Student: The target is large ribosomal subunit protein bL28 from Parasynechococcus marenigrum.

Target sequence: MSRVCQLTGTRANNGMAVSHSHIRTKKLQQANLQNRRLWWAEGKRWVNLRVTTRALKTIQKKGLGPYAKSLGINLAKL

Starting binder: GNPAPSWAIRTIPDEDGNPMPALVLTDSNGLVTKIALDSDTPEEIEEMIDIAEDIVEDLAEEEEEDD

In silico complex, binder last:
Amino acid sequence: MSRVCQLTGTRANNGMAVSHSHIRTKKLQQANLQNRRLWWAEGKRWVNLRVTTRALKTIQKKGLGPYAKSLGINLAKL
Amino acid sequence: GNPAPSWAIRTIPDEDGNPMPALVLTDSNGLVTKIALDSDTPEEIEEMIDIAEDIVEDLAEEEEEDD
């Protein structure tokens, strides 16, 4: 099947995969901006947030709680 | 000890306990981000995987900056 396989990126980028920027910038502009449910581990529930690729990168670096705090969003009230 | 940055699509329970697909991102510090995919079309899920690969690649590059 050409669908999403359960195979993960567990090979992890060993660094040489960045052969060229090719079209990564265009993918960022095509990222889905719809609301998505993200797991809030501290509150142990899903929260619905509007996310872009940049937002996901920030969330992965900071965590969902600190990201929401930087935007002034109170996850506990959602 | 932390694993290298990675992504996976796993089935996890939602608020009601029903299994749903989710994209799971893990960084080298053990920070885990889960994004629900239960409302996505297969095409949208493929786009999320492309985004996850990009994020993991960026995280791996940050780790290589300083040995």

Tutor: All the structures and outcomes here are computed predictions, untested by experiment.

Student: What happens with E15N and L25I in the binder?

Tutor: This variant is predicted to bind more tightly and becomes the reference. Loop residue E15 only grazes target W46, whereas N15 rests against it and hydrogen-bonds to its backbone. On strand 2, I25 packs against target Q60, which L25 hardly reaches. The pose shifts, and binder P13 gains a backbone hydrogen bond to W46. Either swap could be responsible.

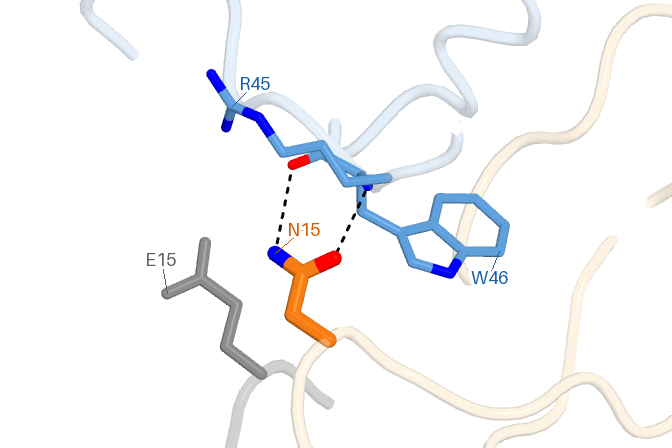
Binder swap E15N beside target R45 and W46, with the old side chain gray, the new one orange and target residues blue. The close-ups each come from a single predicted structure, whose polar contacts are dashed; the description keeps to bonds found in a majority of the models.

Student: How about K34W, I35V, D38Q and E57S?

Tutor: They come out behind in the prediction. On strand 3, W34 keeps lysine's contacts, but the smaller V35 loses target L56. In the loop, Q38 reduces a salt bridge with target R37 to a hydrogen bond, and in the helix, S57 gives up one with target K26. Lost packing and charge pairing may both matter.

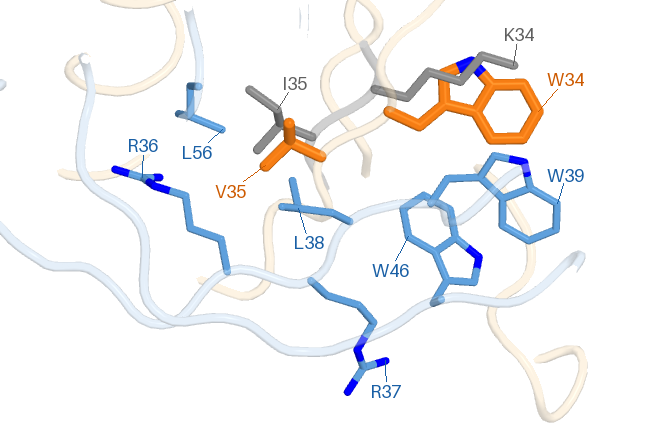
Binder swaps I35V and K34W with target R36, R37, L38, W39, W46 and L56.

Student: And P5Y, I25H and A36E?

Tutor: The variant is predicted to bind far more weakly. Its placement is too uncertain to read new contacts. In the reference, loop residue P5 has no steady partner, I25 touches target Q60, and A36 on strand 3 sits against target R37 and W46. Glutamate may fit that snug spot poorly, but this is a guess.

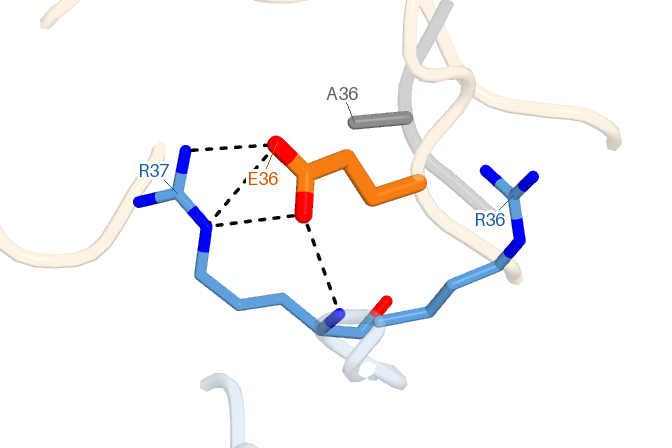
Binder swap A36E near target R36 and R37, with the old binder overlaid on the new pose.

Student: What do L31K and T41S do?

Tutor: They are predicted to be neutral, so the reference stays. On strand 3, K31 trades leucine's packing against target K61 and G63 for a hydrogen bond to the K61 backbone, perhaps an even exchange. Loop position 41 has no lasting target contact either way.

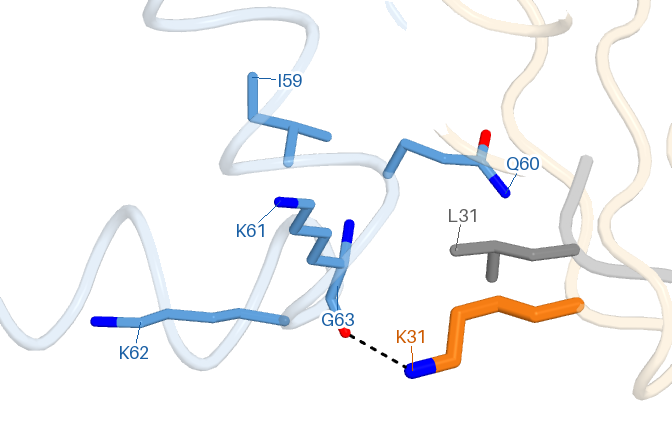
Binder swap L31K beside target Q60, K61 and G63.

Student: Suppose L31K comes with T26R instead.

Tutor: That pair comes out slightly ahead in the prediction and is carried forward. K31 again bonds to the backbone of target K61, while position 26 on strand 2 only brushes target Q60 before and after. The pose shifts, and binder I51 meets target T53, but that contact also appears in the previous variant, so the small gain has no clear explanation.

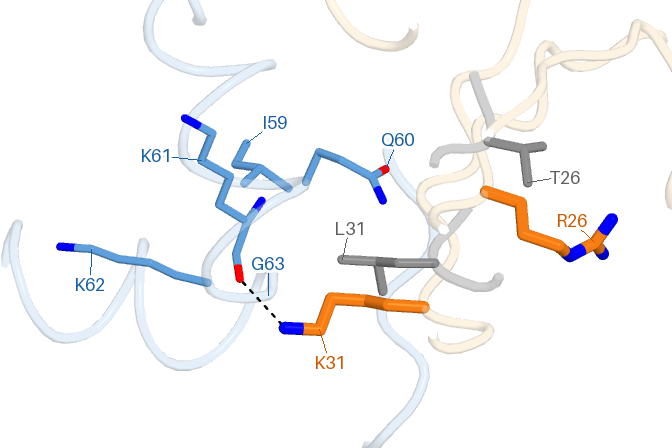
Binder swaps L31K and T26R with target residues I59 through G63.

Student: What about A4P and I12V?

Tutor: Predicted binding is about the same, and neither is kept. Loop position 4 stays out of the interface, and V12 on strand 1 leans on target W46 as isoleucine does. In a shifted pose, binder W7 reaches target C5 and T8 without evident benefit.

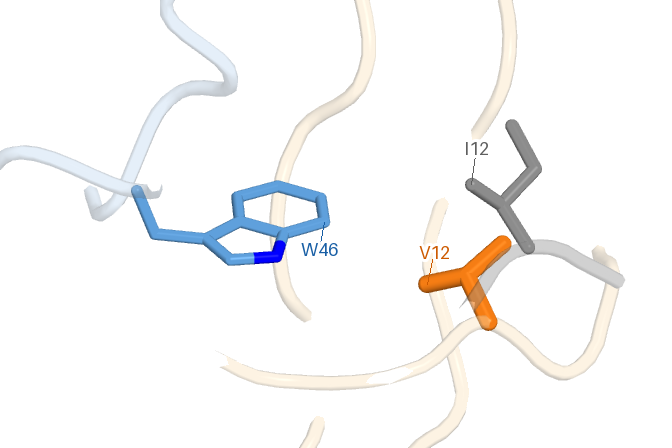
Binder swap I12V next to target W46.

Student: How do N2P, W7P, D40M and E61A fare?

Tutor: Together they are predicted to stabilize the complex, giving a new reference. Positions 2, 7 and 61 have no steady target contact before or after. Loop residue D40 has a salt bridge to target R36 in the outgoing reference, while M40 merely skims it. As the pose shifts, binder D27 gains a hydrogen bond to target Q60, and binder L59 settles against target K57 and K61. The benefit may therefore be indirect.

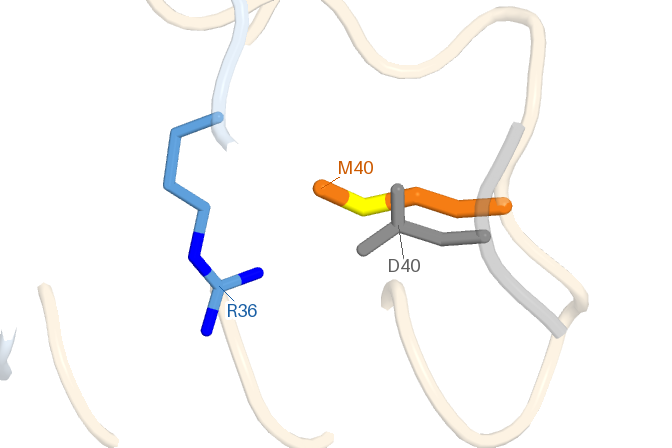
Binder swap D40M next to target R36.

Student: What comes of K31R, E47R, E57A and E62D?

Tutor: The prediction comes out level, so the reference holds. R31 spreads along target Q60 through G63, with extra hydrogen bonding to the backbone. In the helix, R47 loses a hydrogen bond to target Q29, and the shorter D62 keeps a salt bridge with target K57 but not K61. Binder position 57 has no steady partner. Gains and losses may cancel.

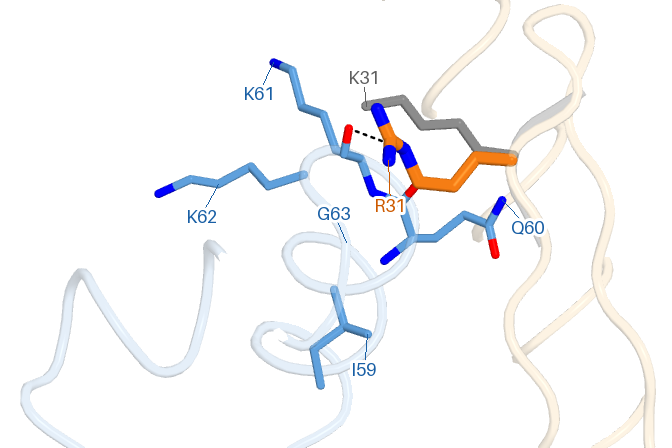
Binder swap K31R alongside target residues I59 through G63.

Student: And R10E, K34A and D66N?

Tutor: This set is predicted to be deleterious. A34 keeps the backbone pairing with target W39 and still touches target W46, but no longer packs against W39. Lysine's long hydrocarbon stem can lie against an aromatic ring in a way alanine cannot. The pose also moves, and binder D27, K31 and T33 lose hydrogen bonds to target Q60. Positions 10 and 66 remain outside the interface.

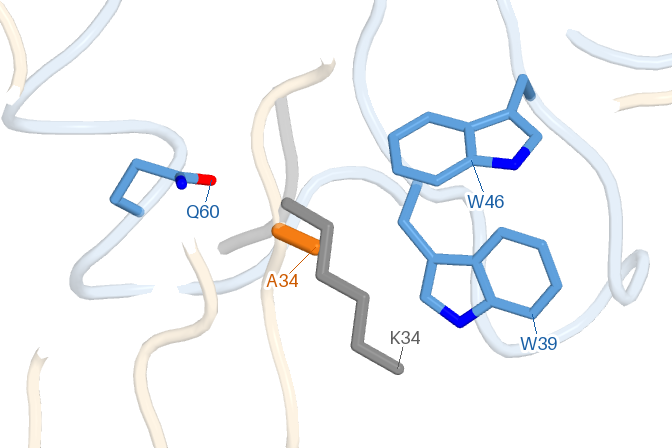
Binder swap K34A with target W39, W46 and Q60.

Student: What about D27N, K34L and A36G?

Tutor: The variant is predicted to bind more weakly. N27 on strand 2 still hydrogen-bonds to target Q60, and L34 retains lysine's partners. G36 keeps its backbone bond to target R37 but loses alanine's packing against R37 and W46. The missing methyl group and glycine's flexibility in a strand are plausible causes, though this swap isn't isolated.

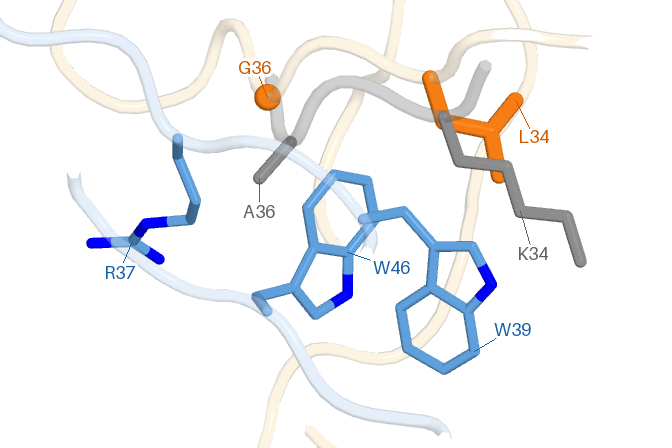
Binder swaps K34L and A36G with target R37, W39 and W46.

Student: What if I12V is combined with E65A and D67Q?

Tutor: The combination is predicted to be beneficial and becomes the reference. The contacts don't explain why: V12 touches target W46 as before, binder A22 loses its packing there, and positions 65 and 67 have no steady partners. Both of those swaps remove negative charge near the binder's end. Since I12V is neutral alongside A4P, it can't simply take the credit.

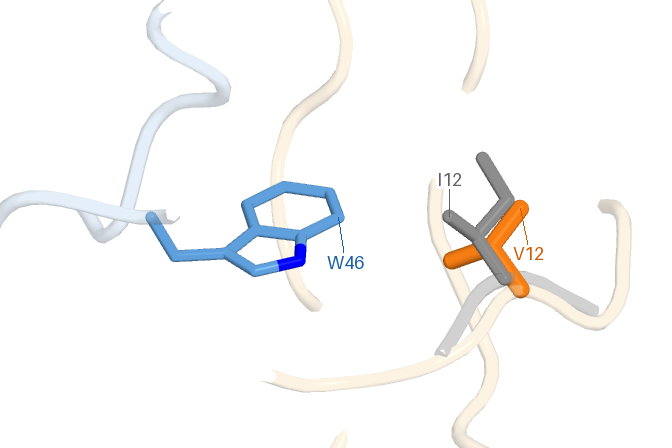
Binder swap I12V beside target W46.

Student: How about N15E, A22V, I25L and K34I?

Tutor: They are predicted to destabilize the complex. E15 forms a salt bridge with target R37 but abandons asparagine's contacts with target R45 and W46, and binder V12 and P13 lose their hold on W46 too. On strand 2, V22 gains packing against W46, and L25 moves from target Q60 to L56. I34 keeps lysine's contacts. The new salt bridge may not repay the loosened grip around W46.

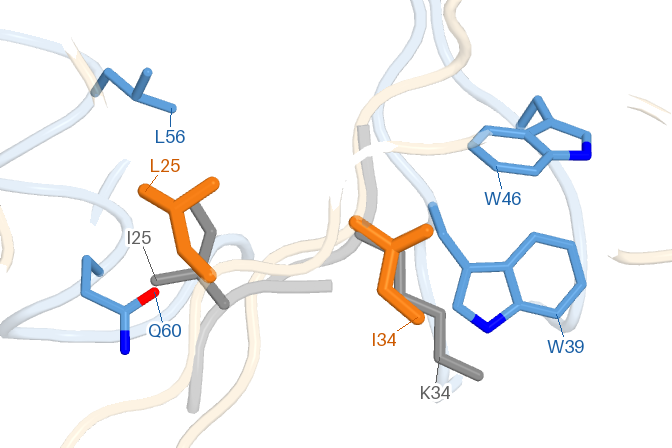
Binder swaps K34I and I25L with target W39, W46, L56 and Q60.

Student: What do K31R, E47R and E64A give?

Tutor: Predicted binding hardly changes, and the reference stands. R31 again makes broader contact than lysine along target Q60 through G63, while binder T33 loses its backbone hydrogen bond to Q60. R47 drops a faint contact with target Q29, and helix position 64 stays unengaged.

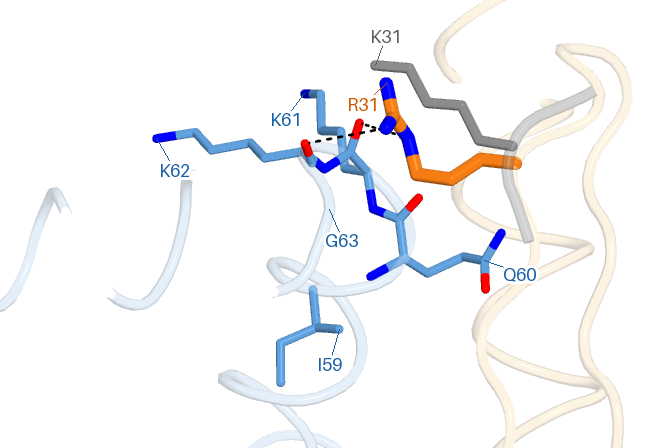
Binder swap K31R near target Q60, K61, K62 and G63.

Student: And E47R and E64A alone?

Tutor: These are also predicted to be neutral and aren't kept. Neither new side chain holds on to the target, and E47 has only that faint contact to lose. Comparison with the previous variant suggests that K31R adds little despite its extra contacts.

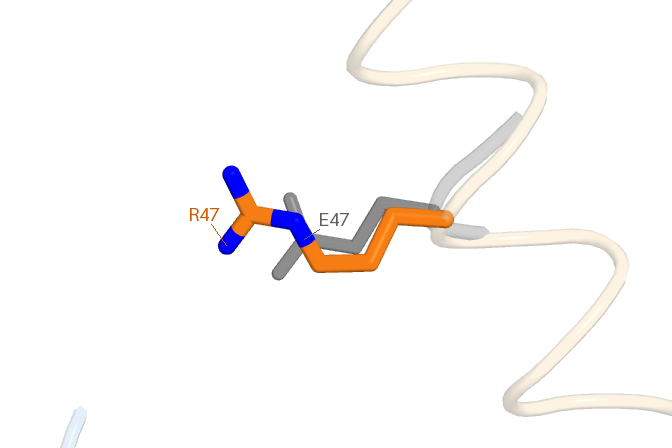
Binder swap E47R, with the old binder overlaid on the new pose and no target residue near enough to draw.

Student: What happens with N15Q, K34W and I55Q?

Tutor: This variant comes out far behind in the prediction. Q15 still touches target W46 but loses the bond to its backbone and the contact with target R45. W34 keeps lysine's partners. In the helix, polar Q55 bonds to the backbone of target K57 but gives up isoleucine's hydrophobic contact with target L56. The pose shifts, and binder P13, D27 and K31 lose hydrogen bonds, so the harm may be spread across the interface.

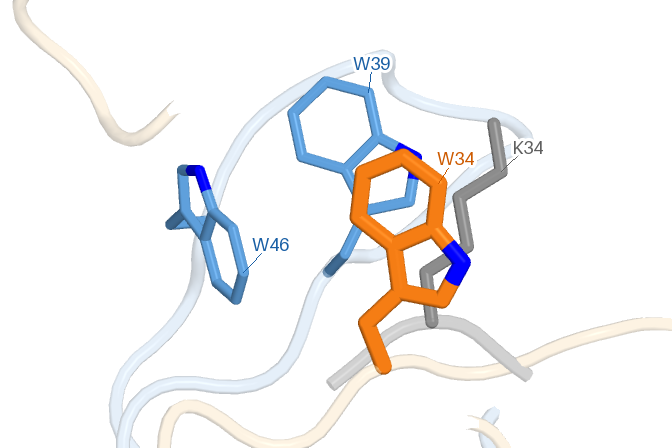
Binder swap K34W with target W39 and W46.

Student: And N15V with I51W?

Tutor: The pair is predicted to destabilize the complex severely. Valine's side chain cannot hydrogen-bond, and V15 only grazes target R45 and W46, while binder V12 and P13 lose their W46 contacts. In the helix, W51 keeps isoleucine's contact with target T53, bonds to its backbone and also reaches target Q30 and L56. Either the loosened loop outweighs those gains, or the bulky ring is itself a burden.

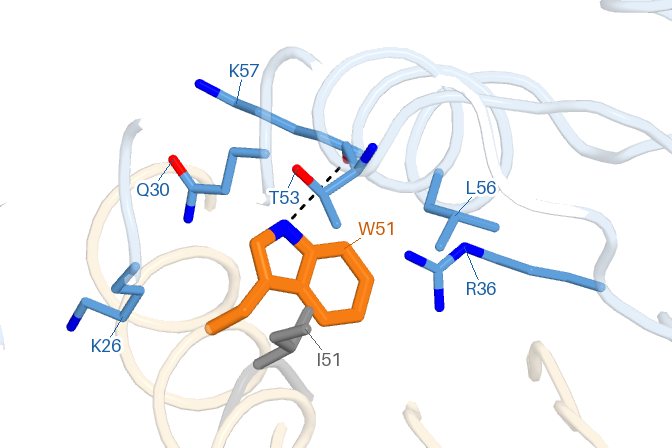
Binder swap I51W with target residues including Q30, T53 and L56.

Student: Which design is best overall?

Tutor: The reference formed by adding I12V, E65A and D67Q, which also carries N2P, W7P, E15N, L25I, T26R, L31K, D40M and E61A. It is predicted to bind far more tightly than the start, with a confidently modelled interface.

Final binder: GPPAPSPAIRTVPDNDGNPMPALVIRDSNGKVTKIALDSMTPEEIEEMIDIAEDIVEDLAAEEEADQ

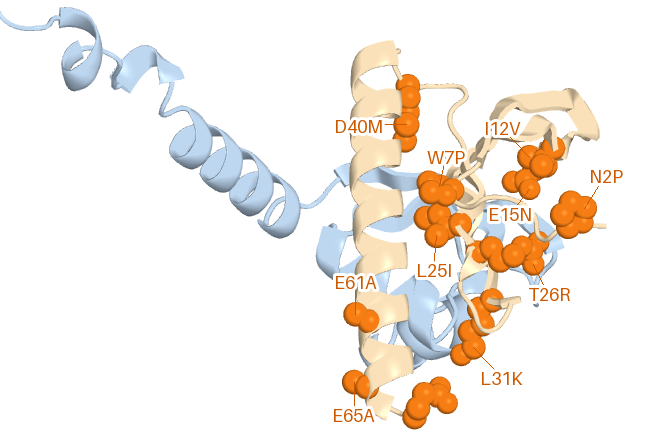
The whole final complex, with the target pale blue, the binder pale orange and side chains that differ from the start as orange spheres.

Student: So what does this target want from a binder?

Tutor: The predictions favor a strand that pairs with the target's own, joining the backbones of binder K34 and A36 to target W39 and R37. They favor lysine at 34, isoleucine at 35 against target L38, and alanine at 36. Every variant replacing one of these falls behind, although always with other swaps present.

Around target W46, they favor hydrophobic side chains at binder 12 and 20, and asparagine at 15. Each variant replacing that asparagine loses both its hydrogen bond and the one from binder P13.

Near target Q60 and K61, the favored binder offers packing from I25 and hydrogen bonds from D27, K31 and T33. Its helix sets hydrophobic M48, I51, I55 and L59 along the target's T53 to K61 stretch, while acidic D54, D58 and E62 pair with target lysines. Binder positions 47 and 64 appear tolerant.

The predictions argue against glycine or glutamate at binder 36, a polar residue at 55, and chasing extra contacts at the cost of the grip on target W46.